# Mutating an antibody against a Megasphaera helix-turn-helix protein

The target is a DNA-binding helix-turn-helix protein from Megasphaera, or possibly one domain of it. An antibody Fv meets it at a site made of helices and their adjoining loops.

Target sequence: MPKVNLEFIKKRRKELHITQAEMATALGLSSSSGYNHYENGNRRFTANIMPMMAKILKCSIENLYT

Starting antibody: VH: EVQLVESGGGLVQPGGSLRLSCAASGFIEDYLFLSWVRQAPGKGLEWVATITVEVGITYYLDSVKGRFTISRDSSKNTLYLQMNSLRAEDTAVYYCAPLGSGPSSYWGQGTLVTVSS VL: DIQMTQSPSSLSASVGDRVTITCKASQNINKNLAWYQQKPGKAPKTLIYLASKLQTGVPSRFSGSGSGTDFTLTISSLQPEDFATYFCLQLEEIPFTFGQGTKVEIK

Here is the predicted structure of the unmutated complex.
């Protein structure tokens, strides 16, 4: 089973100069702490979120997995 | 760099409707979201609505929910604000703004909406 | 909702003065705060984003600091073109909220 590449997601977000609060707004999440739980591994990204992540981070869905 | 130009303001009676446009001259996909911000004469700034560029999620100020609709047409590179059931307190200059950390921070010049009998 | 309170509401200053404007959030917004400058009859212009990062083309006499709930905009040596109204904006959560503004006037 492919595993979400949290290191890539964090690195790519920072490369694009996107804050966690901006990620939260762009994904329909309530605040930066809601997004932080996903990025630090406390909560699994859902199947609905992953295509949006790829669009926001300007990468392929495959890049989001190991 | 993205330039933003608002249009569609004018004088309208209470209960009326108006559609504001914001034409963009650059690649708006570099923004995460775009917003409408208003300023009543002699007053401060008030956020009105936001649309997320890639996904199209919309957010509204509570006082405009159900009356205003933010949208965009990617084929025309244009942001819209449809304003229905207008009230005197909606009188303001409306700005199209790239709030957040996108490639350009220039707001549009604004378009005046006056709601008066 | 997050309330943003600016201080002072207005101030008078002379060219060359050091000017400090503060913005206080009702809850933690991390560094998700921006500062804007608005001159009469003009659109606002971004000065600072992420509390402390200077926007391209903004003079280095402008600086921002703070994190959490307390934020400061500083103009190290006020210039004639700096007489304007300044607003903070929190971008931590919807609804996005502005401070009420600080008018900087010539003394």
């Amino acid at each position: 089973m492919p595993k979400v590449n949290l290191e890539f997601i964090k690195k790519r977000r920072k490369e694009l100069h996107i804050t966690q609060a901006e990620m939260a707004t762009a994904l329909g999440l309530s605040s930066s702490s809601g997004y932080n739980h996903y990025e630090n591994g406390n909560r699994r990204f859902t199947a609905n979120i992953m295509p949006m992540m790829a669009k926001i981070l300007k990468c392929s869905i495959e890049n989001l997995y190991t | 760099e993205v330039q933003l130009v608002e249009s569609g303001g004018g004088l309208v009676q209470p209960g009326g409707s108006l559609r504001l446009s914001c034409a963009a001259s650059g690649f708006i996909e570099d923004y995460l979201f775009l917003s409408w911000v208003r300023q009543a004469p002699g007053k401060g700034l008030e956020w009105v609505a936001t649309i997320t560029v890639e996904v199209g999620i919309t957010y509204y100020l509570d006082s405009v929910k159900g009356r205003f609709t933010i949208s965009r047409d990617s084929s025309k590179n244009t942001l819209y604000l449809q304003m229905n059931s207008l009230r005197a307190e909606d009188t303001a200059v409306y700005y199209c703004a790239p709030l957040g950390s996108g490639p350009s921070s220039y707001w549009g010049q604004g378009t005046l909406v006056t709601v008066s009998s | 909702d997050i309330q943003m309170t600016q201080s002072p509401s207005s101030l008078s200053a002379s060219v060359g003065d050091r000017v400090t404007i503060t913005c206080k959030a009702s809850q933690n917004i991390n560094k998700n705060l921006a500062w804007y400058q608005q001159k009469p009859g003009k659109a606002p212009k971004t000065l600072i984003y992420l509390a402390s990062k200077l926007q391209t083309g903004v003079p280095s006499r402008f600086s921002g600091s703070g994190s959490g709930t307390d934020f400061t905009l500083t103009i190290s040596s006020l210039q004639p073109e700096d007489f304007a109204t300044y607003f903070c904006l929190q971008l931590e959560e919807i609804p996005f909220t502005f401070g009420q503004g600080t008018k900087v006037e010539i003394k």

All structures and outcomes here are unverified predictions from a model, not measurements. H: and L: mark heavy- and light-chain residues, and target residues have no prefix. Numbering is sequential along each chain and follows no antibody scheme. Each variant is made from, and compared with, the running best, initially the starting antibody.

## H:I57R

H:I57, in CDR-H2, packs against L27 and G28. Arginine here is predicted to be damaging. It keeps both contacts, but H:E54 loses its salt bridge to K58. The new charge finds no partner, which may explain the cost.

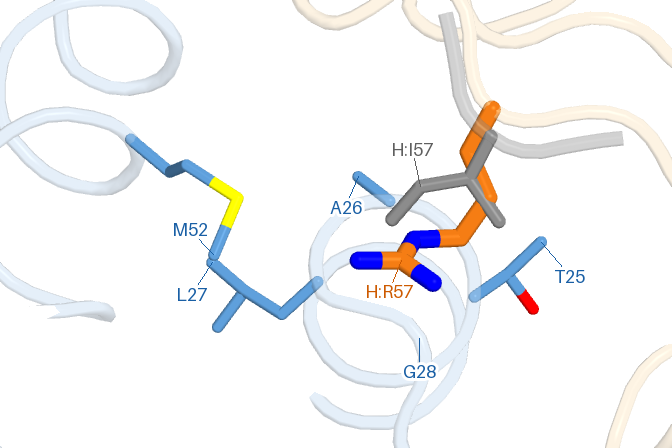
H:I57R near L27 and G28, with the old side chain gray, the new one orange and target residues blue. These views use one predicted model apiece and draw its polar contacts as dashes; only those that persist from model to model count as bonds in the text.

## L:N32V

L:N32, in CDR-L1, rests against A21. The valine variant is a poorer predicted binder. It still touches A21, so the contacts offer little explanation, though valine gives up the amide's ability to hydrogen-bond.

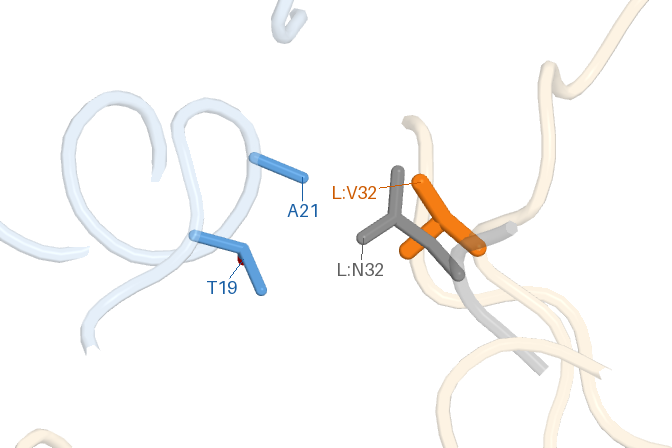
L:N32V beside T19 and A21.

## H:L32W

In CDR-H1, H:L32 lies against I18 and E22. Tryptophan brings a large predicted loss. The model cannot place this antibody reliably, suggesting that the double ring is too bulky for the space leucine fills.

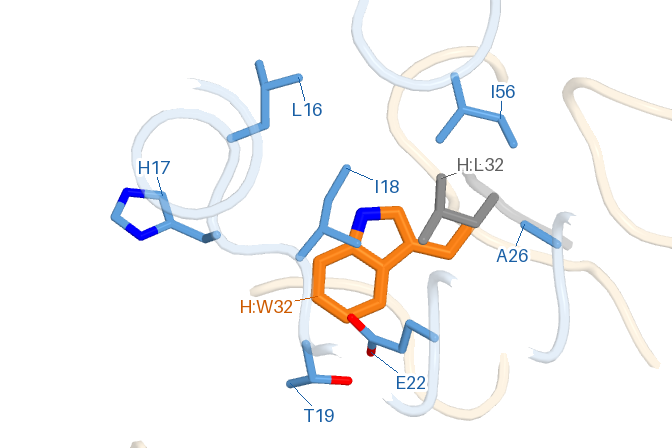
H:L32W overlaid on the earlier design's pose, near I18 and E22.

## L:N32W

This variant replaces L:N32, the neighbor of A21, with tryptophan. The mutation is expected to hurt. The ring touches T19, A21 and S32 and hydrogen-bonds to S32, while L:N30 loses its own bond to that serine. More contact need not mean a better fit.

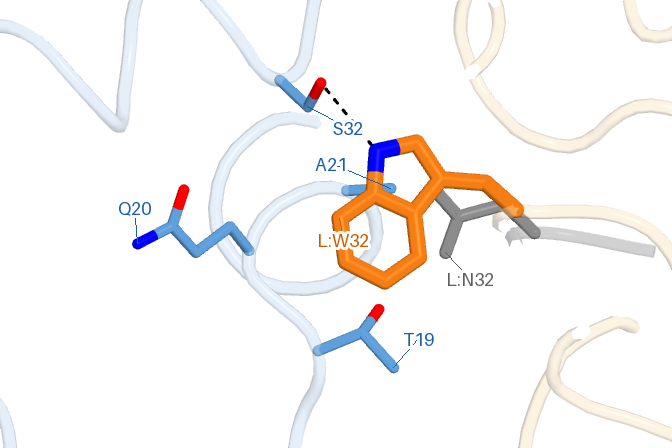
L:N32W with T19, A21 and S32.

## L:L91F

L:L91, in CDR-L3, only grazes A21. Phenylalanine is predicted to be severely damaging. No dependable binding pose emerges, perhaps because the rigid ring crowds the neighboring loops.

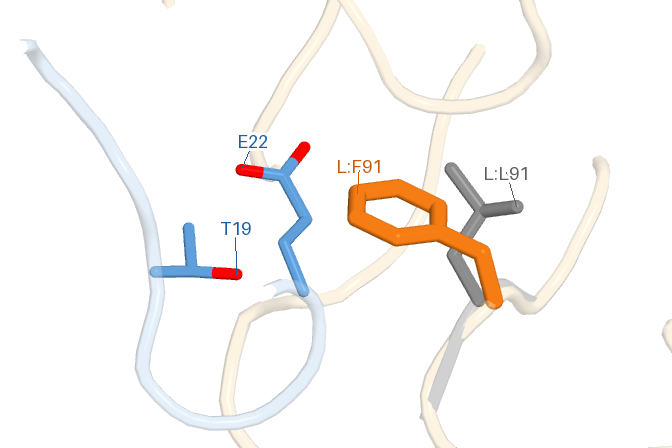
L:L91F overlaid on the earlier design's pose, near T19 and E22.

## H:V55Y

H:V55, in CDR-H2, contacts the hydrophobic side chain of M52. Tyrosine gives a predicted loss. It reaches K55 as well as M52, but H:E54 switches its salt bridge from K58 to K55, and L:E92 bonds differently to the S32 backbone. Accommodating the ring may shift the interface unfavorably.

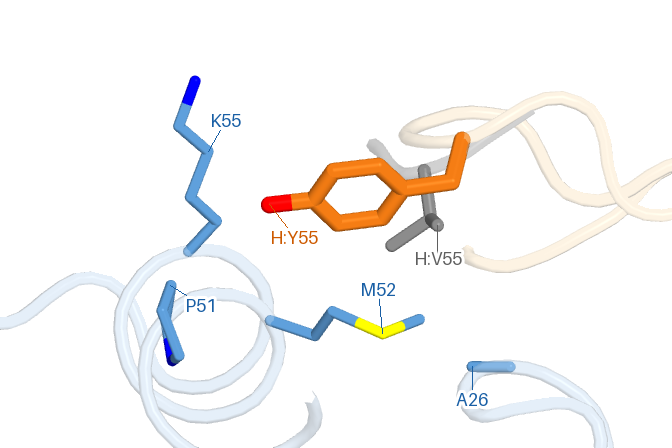
H:V55Y beside M52 and K55.

## H:Y59N

H:Y59, in CDR-H2, lies on T25 and hydrogen-bonds to the backbones of T25 and G28. Asparagine makes a much poorer predicted binder. It holds no lasting contact with the target, and the L:N30 bond to S32 also disappears. It is probably too short to replace either the ring or its hydroxyl.

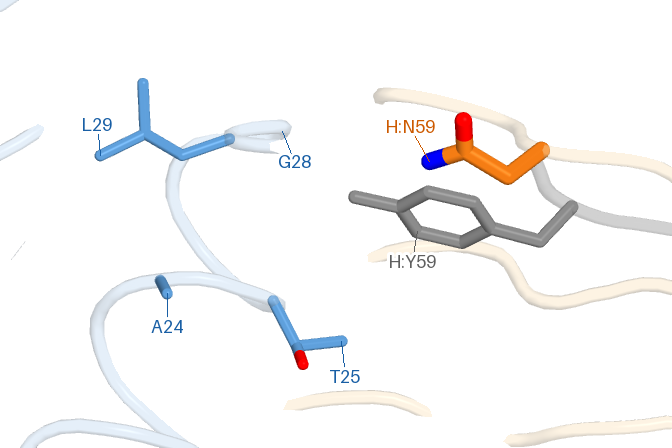
H:Y59N near T25 and G28.

## L:L50K

L:L50, in CDR-L2, packs against T19. Lysine is predicted to be advantageous, and this variant becomes the running best. Its carbon chain preserves the T19 contact, and it adds a hydrogen bond to the H17 backbone. L:N32 also gains a bond to T19. These polar links plausibly suit a loop with available hydrogen-bonding groups.

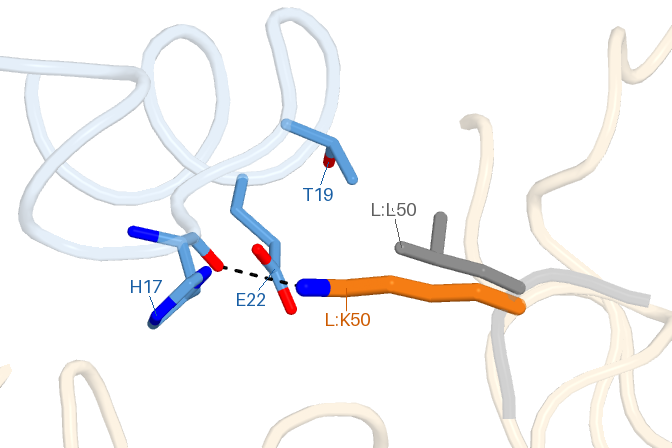
L:L50K with H17, T19 and E22.

## H:T52V

H:T52, in CDR-H2, sits against A26. Valine produces a large predicted gain and joins L:K50 in the running best.

The A26 contact remains, with a methyl group in place of threonine's hydroxyl. Elsewhere, H:L32 now packs on A26, L:N32 on T19 and L:I94 on T25, while H:I57 leaves G28. A nonpolar group of nearly the same shape likely suits the alanine better and lets the surrounding residues settle closer.

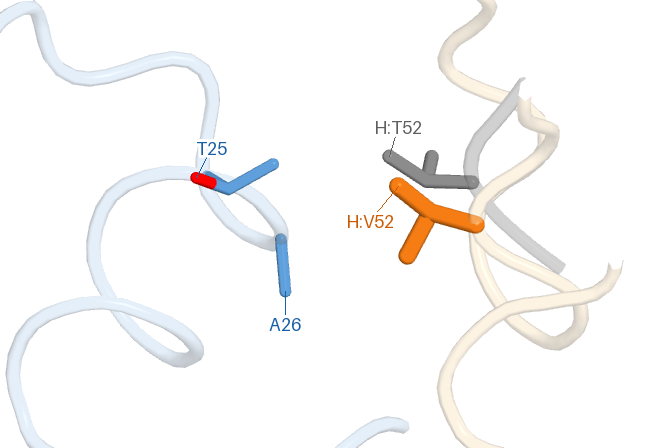
H:T52V beside T25 and A26.

## L:N32Q

L:N32 now both touches and hydrogen-bonds to T19. Lengthening it to glutamine is expected to hurt. Both interactions survive and an A21 contact is added, so the contacts do not explain the loss. With valine and tryptophan also faring worse, the position seems to prefer a short, polar side chain.

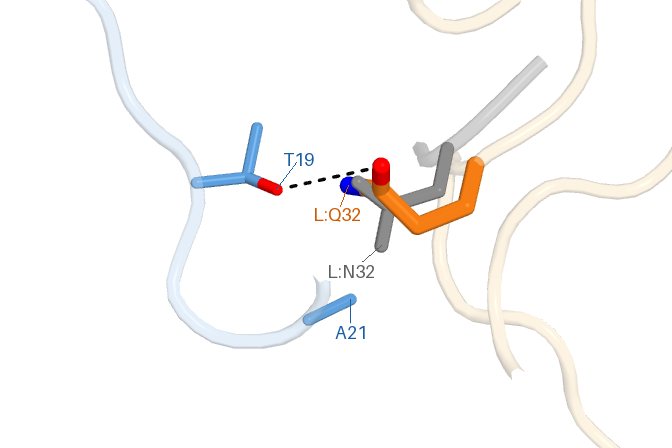
L:N32Q beside T19 and A21.

## H:I57R with L:K50 and H:V52

In the running best, H:I57 contacts only L27. This time arginine is predicted to be tolerated, with no clear gain, so isoleucine stays.

Arginine touches L27 and G28 and hydrogen-bonds to the A26 and L27 backbones. L:N30 and L:E92 gain bonds to S32, but H:L32 loses its packing on A26 and L:N32 its packing on T19. These changes may cancel out. The same mutation can fare differently once other positions change.

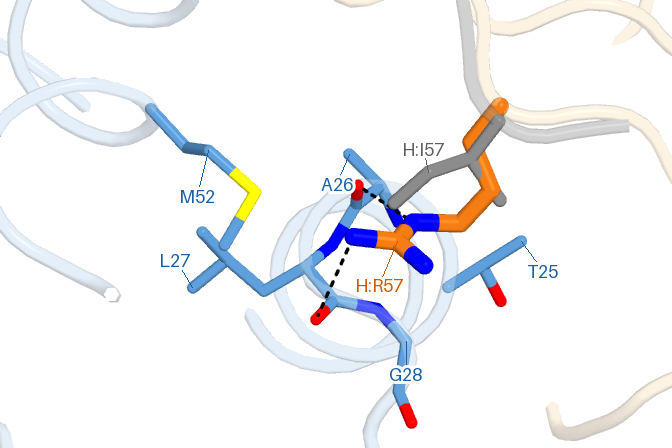
H:I57R with A26, L27 and G28.

## L:K50L

L:K50 now rests against H17 and T19, without its earlier backbone bond. Restoring leucine is predicted to be neutral, and lysine is kept. Leucine touches only T19, which appears to suffice. Lysine's earlier advantage is no longer evident with H:V52 present.

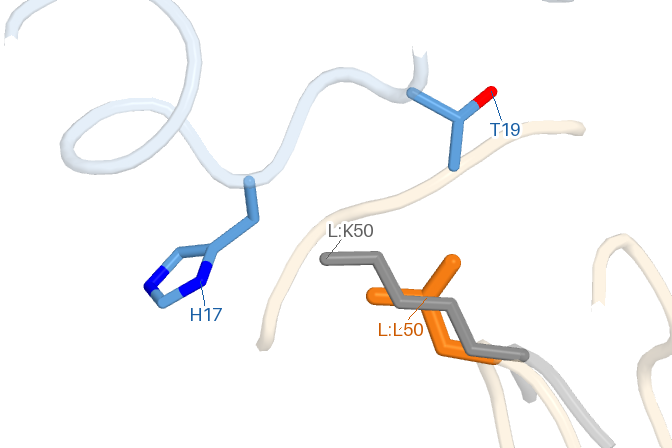
L:K50L beside H17 and T19.

## H:V55I

H:V55 now nestles against M52, K55 and I56. The isoleucine variant is a comparable predicted binder, and valine stays. Isoleucine keeps those contacts, though H:E54 comes off K55 and H:I57 off L27. This patch seems to accept an extra carbon without rewarding it.

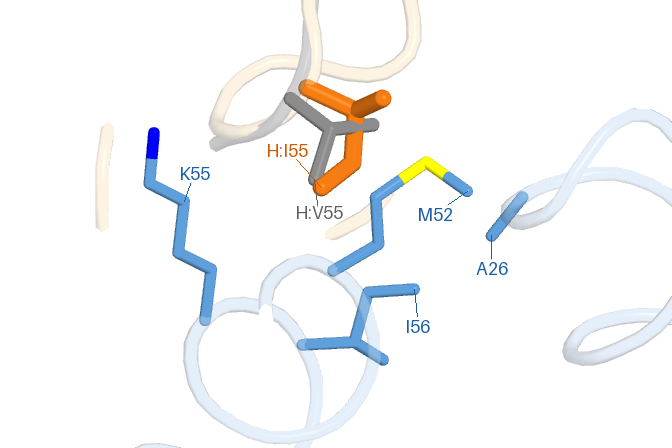
H:V55I with M52, K55 and I56.

## H:S101D

H:S101, in CDR-H3, hydrogen-bonds to E22 through both its backbone and its side chain. Aspartate is expected to hurt badly. It scarcely reaches E22, H:L32 leaves A26 and L:N32 leaves T19, although L:N30 gains a bond to S32. The likely cause is that a hydrogen-bond donor has become a negative charge facing another negative charge.

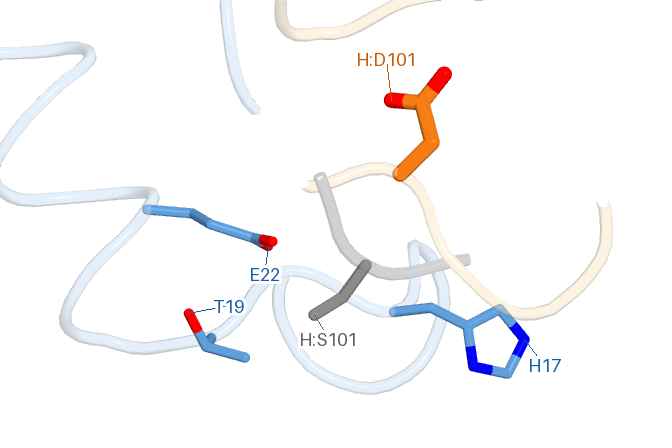
H:S101D near H17, T19 and E22.

## H:G102R

Next along CDR-H3, H:G102 makes only glancing contact with H17. Arginine brings neither a predicted gain nor a loss and is not carried forward. It merely brushes L16 and H17, so it probably remains mostly in solvent.

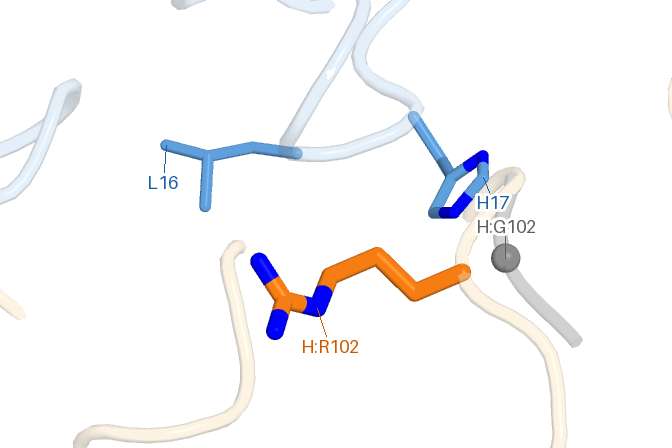
H:G102R near L16 and H17.

## L:N30F

L:N30, in CDR-L1, now only skims S32. Phenylalanine causes a large predicted loss. The ring makes little contact with S32 and S33. L:N32 moves from T19 to A21, losing its hydrogen bond, and H:E54 comes off K55, while L:E92 gains a bond to the S32 backbone. A bulky hydrophobic group beside these serines may unsettle the neighboring contacts.

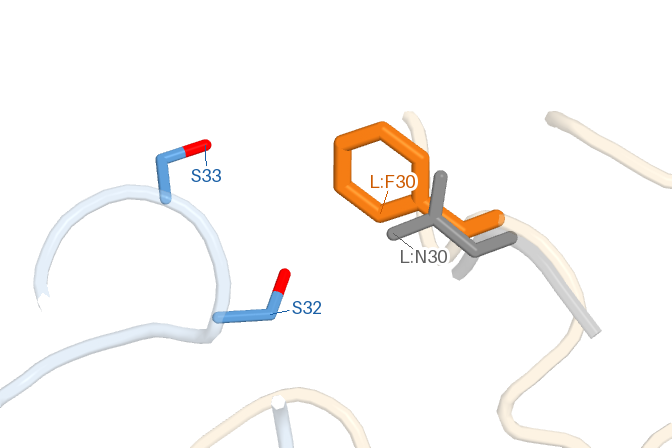
L:N30F near S32 and S33.

## H:E54Q

H:E54, in CDR-H2, lies along K55 and forms a salt bridge with K58. Glutamine is predicted to be tolerated, leaving the running best unchanged. It keeps the K55 contact without the salt bridge, suggesting that this charge pair contributes little, as is common when water can reach it.

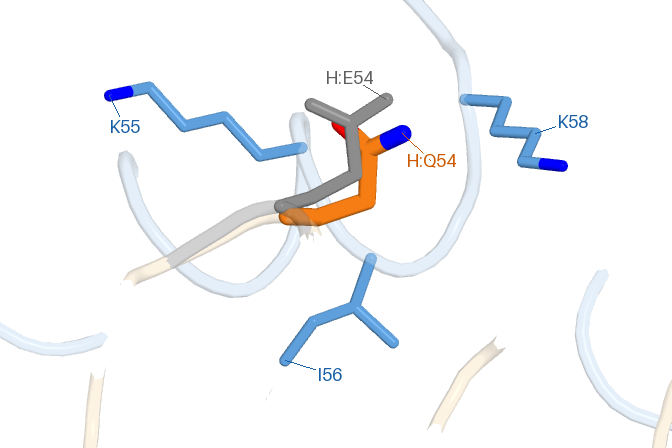
H:E54Q with K55, I56 and K58.

## The best design

The best design combines L:L50K and H:T52V. It is a much better predicted binder than the starting antibody, and its interface is modelled with confidence.

Final antibody: VH: EVQLVESGGGLVQPGGSLRLSCAASGFIEDYLFLSWVRQAPGKGLEWVATIVVEVGITYYLDSVKGRFTISRDSSKNTLYLQMNSLRAEDTAVYYCAPLGSGPSSYWGQGTLVTVSS VL: DIQMTQSPSSLSASVGDRVTITCKASQNINKNLAWYQQKPGKAPKTLIYKASKLQTGVPSRFSGSGSGTDFTLTISSLQPEDFATYFCLQLEEIPFTFGQGTKVEIK

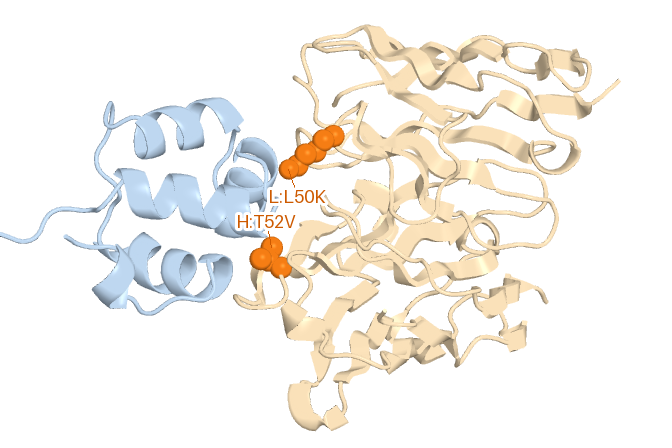
The final complex, with the target pale blue, the antibody pale orange and the side chains that differ from the start as orange spheres.

## What this target wants from a binder

The predictions favor close, nonpolar packing on the helix bearing E22, T25 and A26. Valine at H:52 gives the largest gain, with H:L32 and H:F33 also covering A26. Two polar interactions appear central: the long, aromatic H:Y59 bonds to the T25 backbone, and the small, uncharged H:S101 bonds to E22.

Near T19, the predictions favor asparagine at L:32, with lysine or leucine at L:50 once H:V52 is present. The M52 patch suits valine or isoleucine at H:55. H:54 can do without its charge, while arginine adds nothing at H:102 and is neutral at best at H:57.

The models argue against a negative charge facing E22, against shortening H:Y59, and against new aromatic rings at H:32, H:55, L:30, L:32 and L:91. At this site, matching the size and polarity of each patch appears to matter more than adding contacts.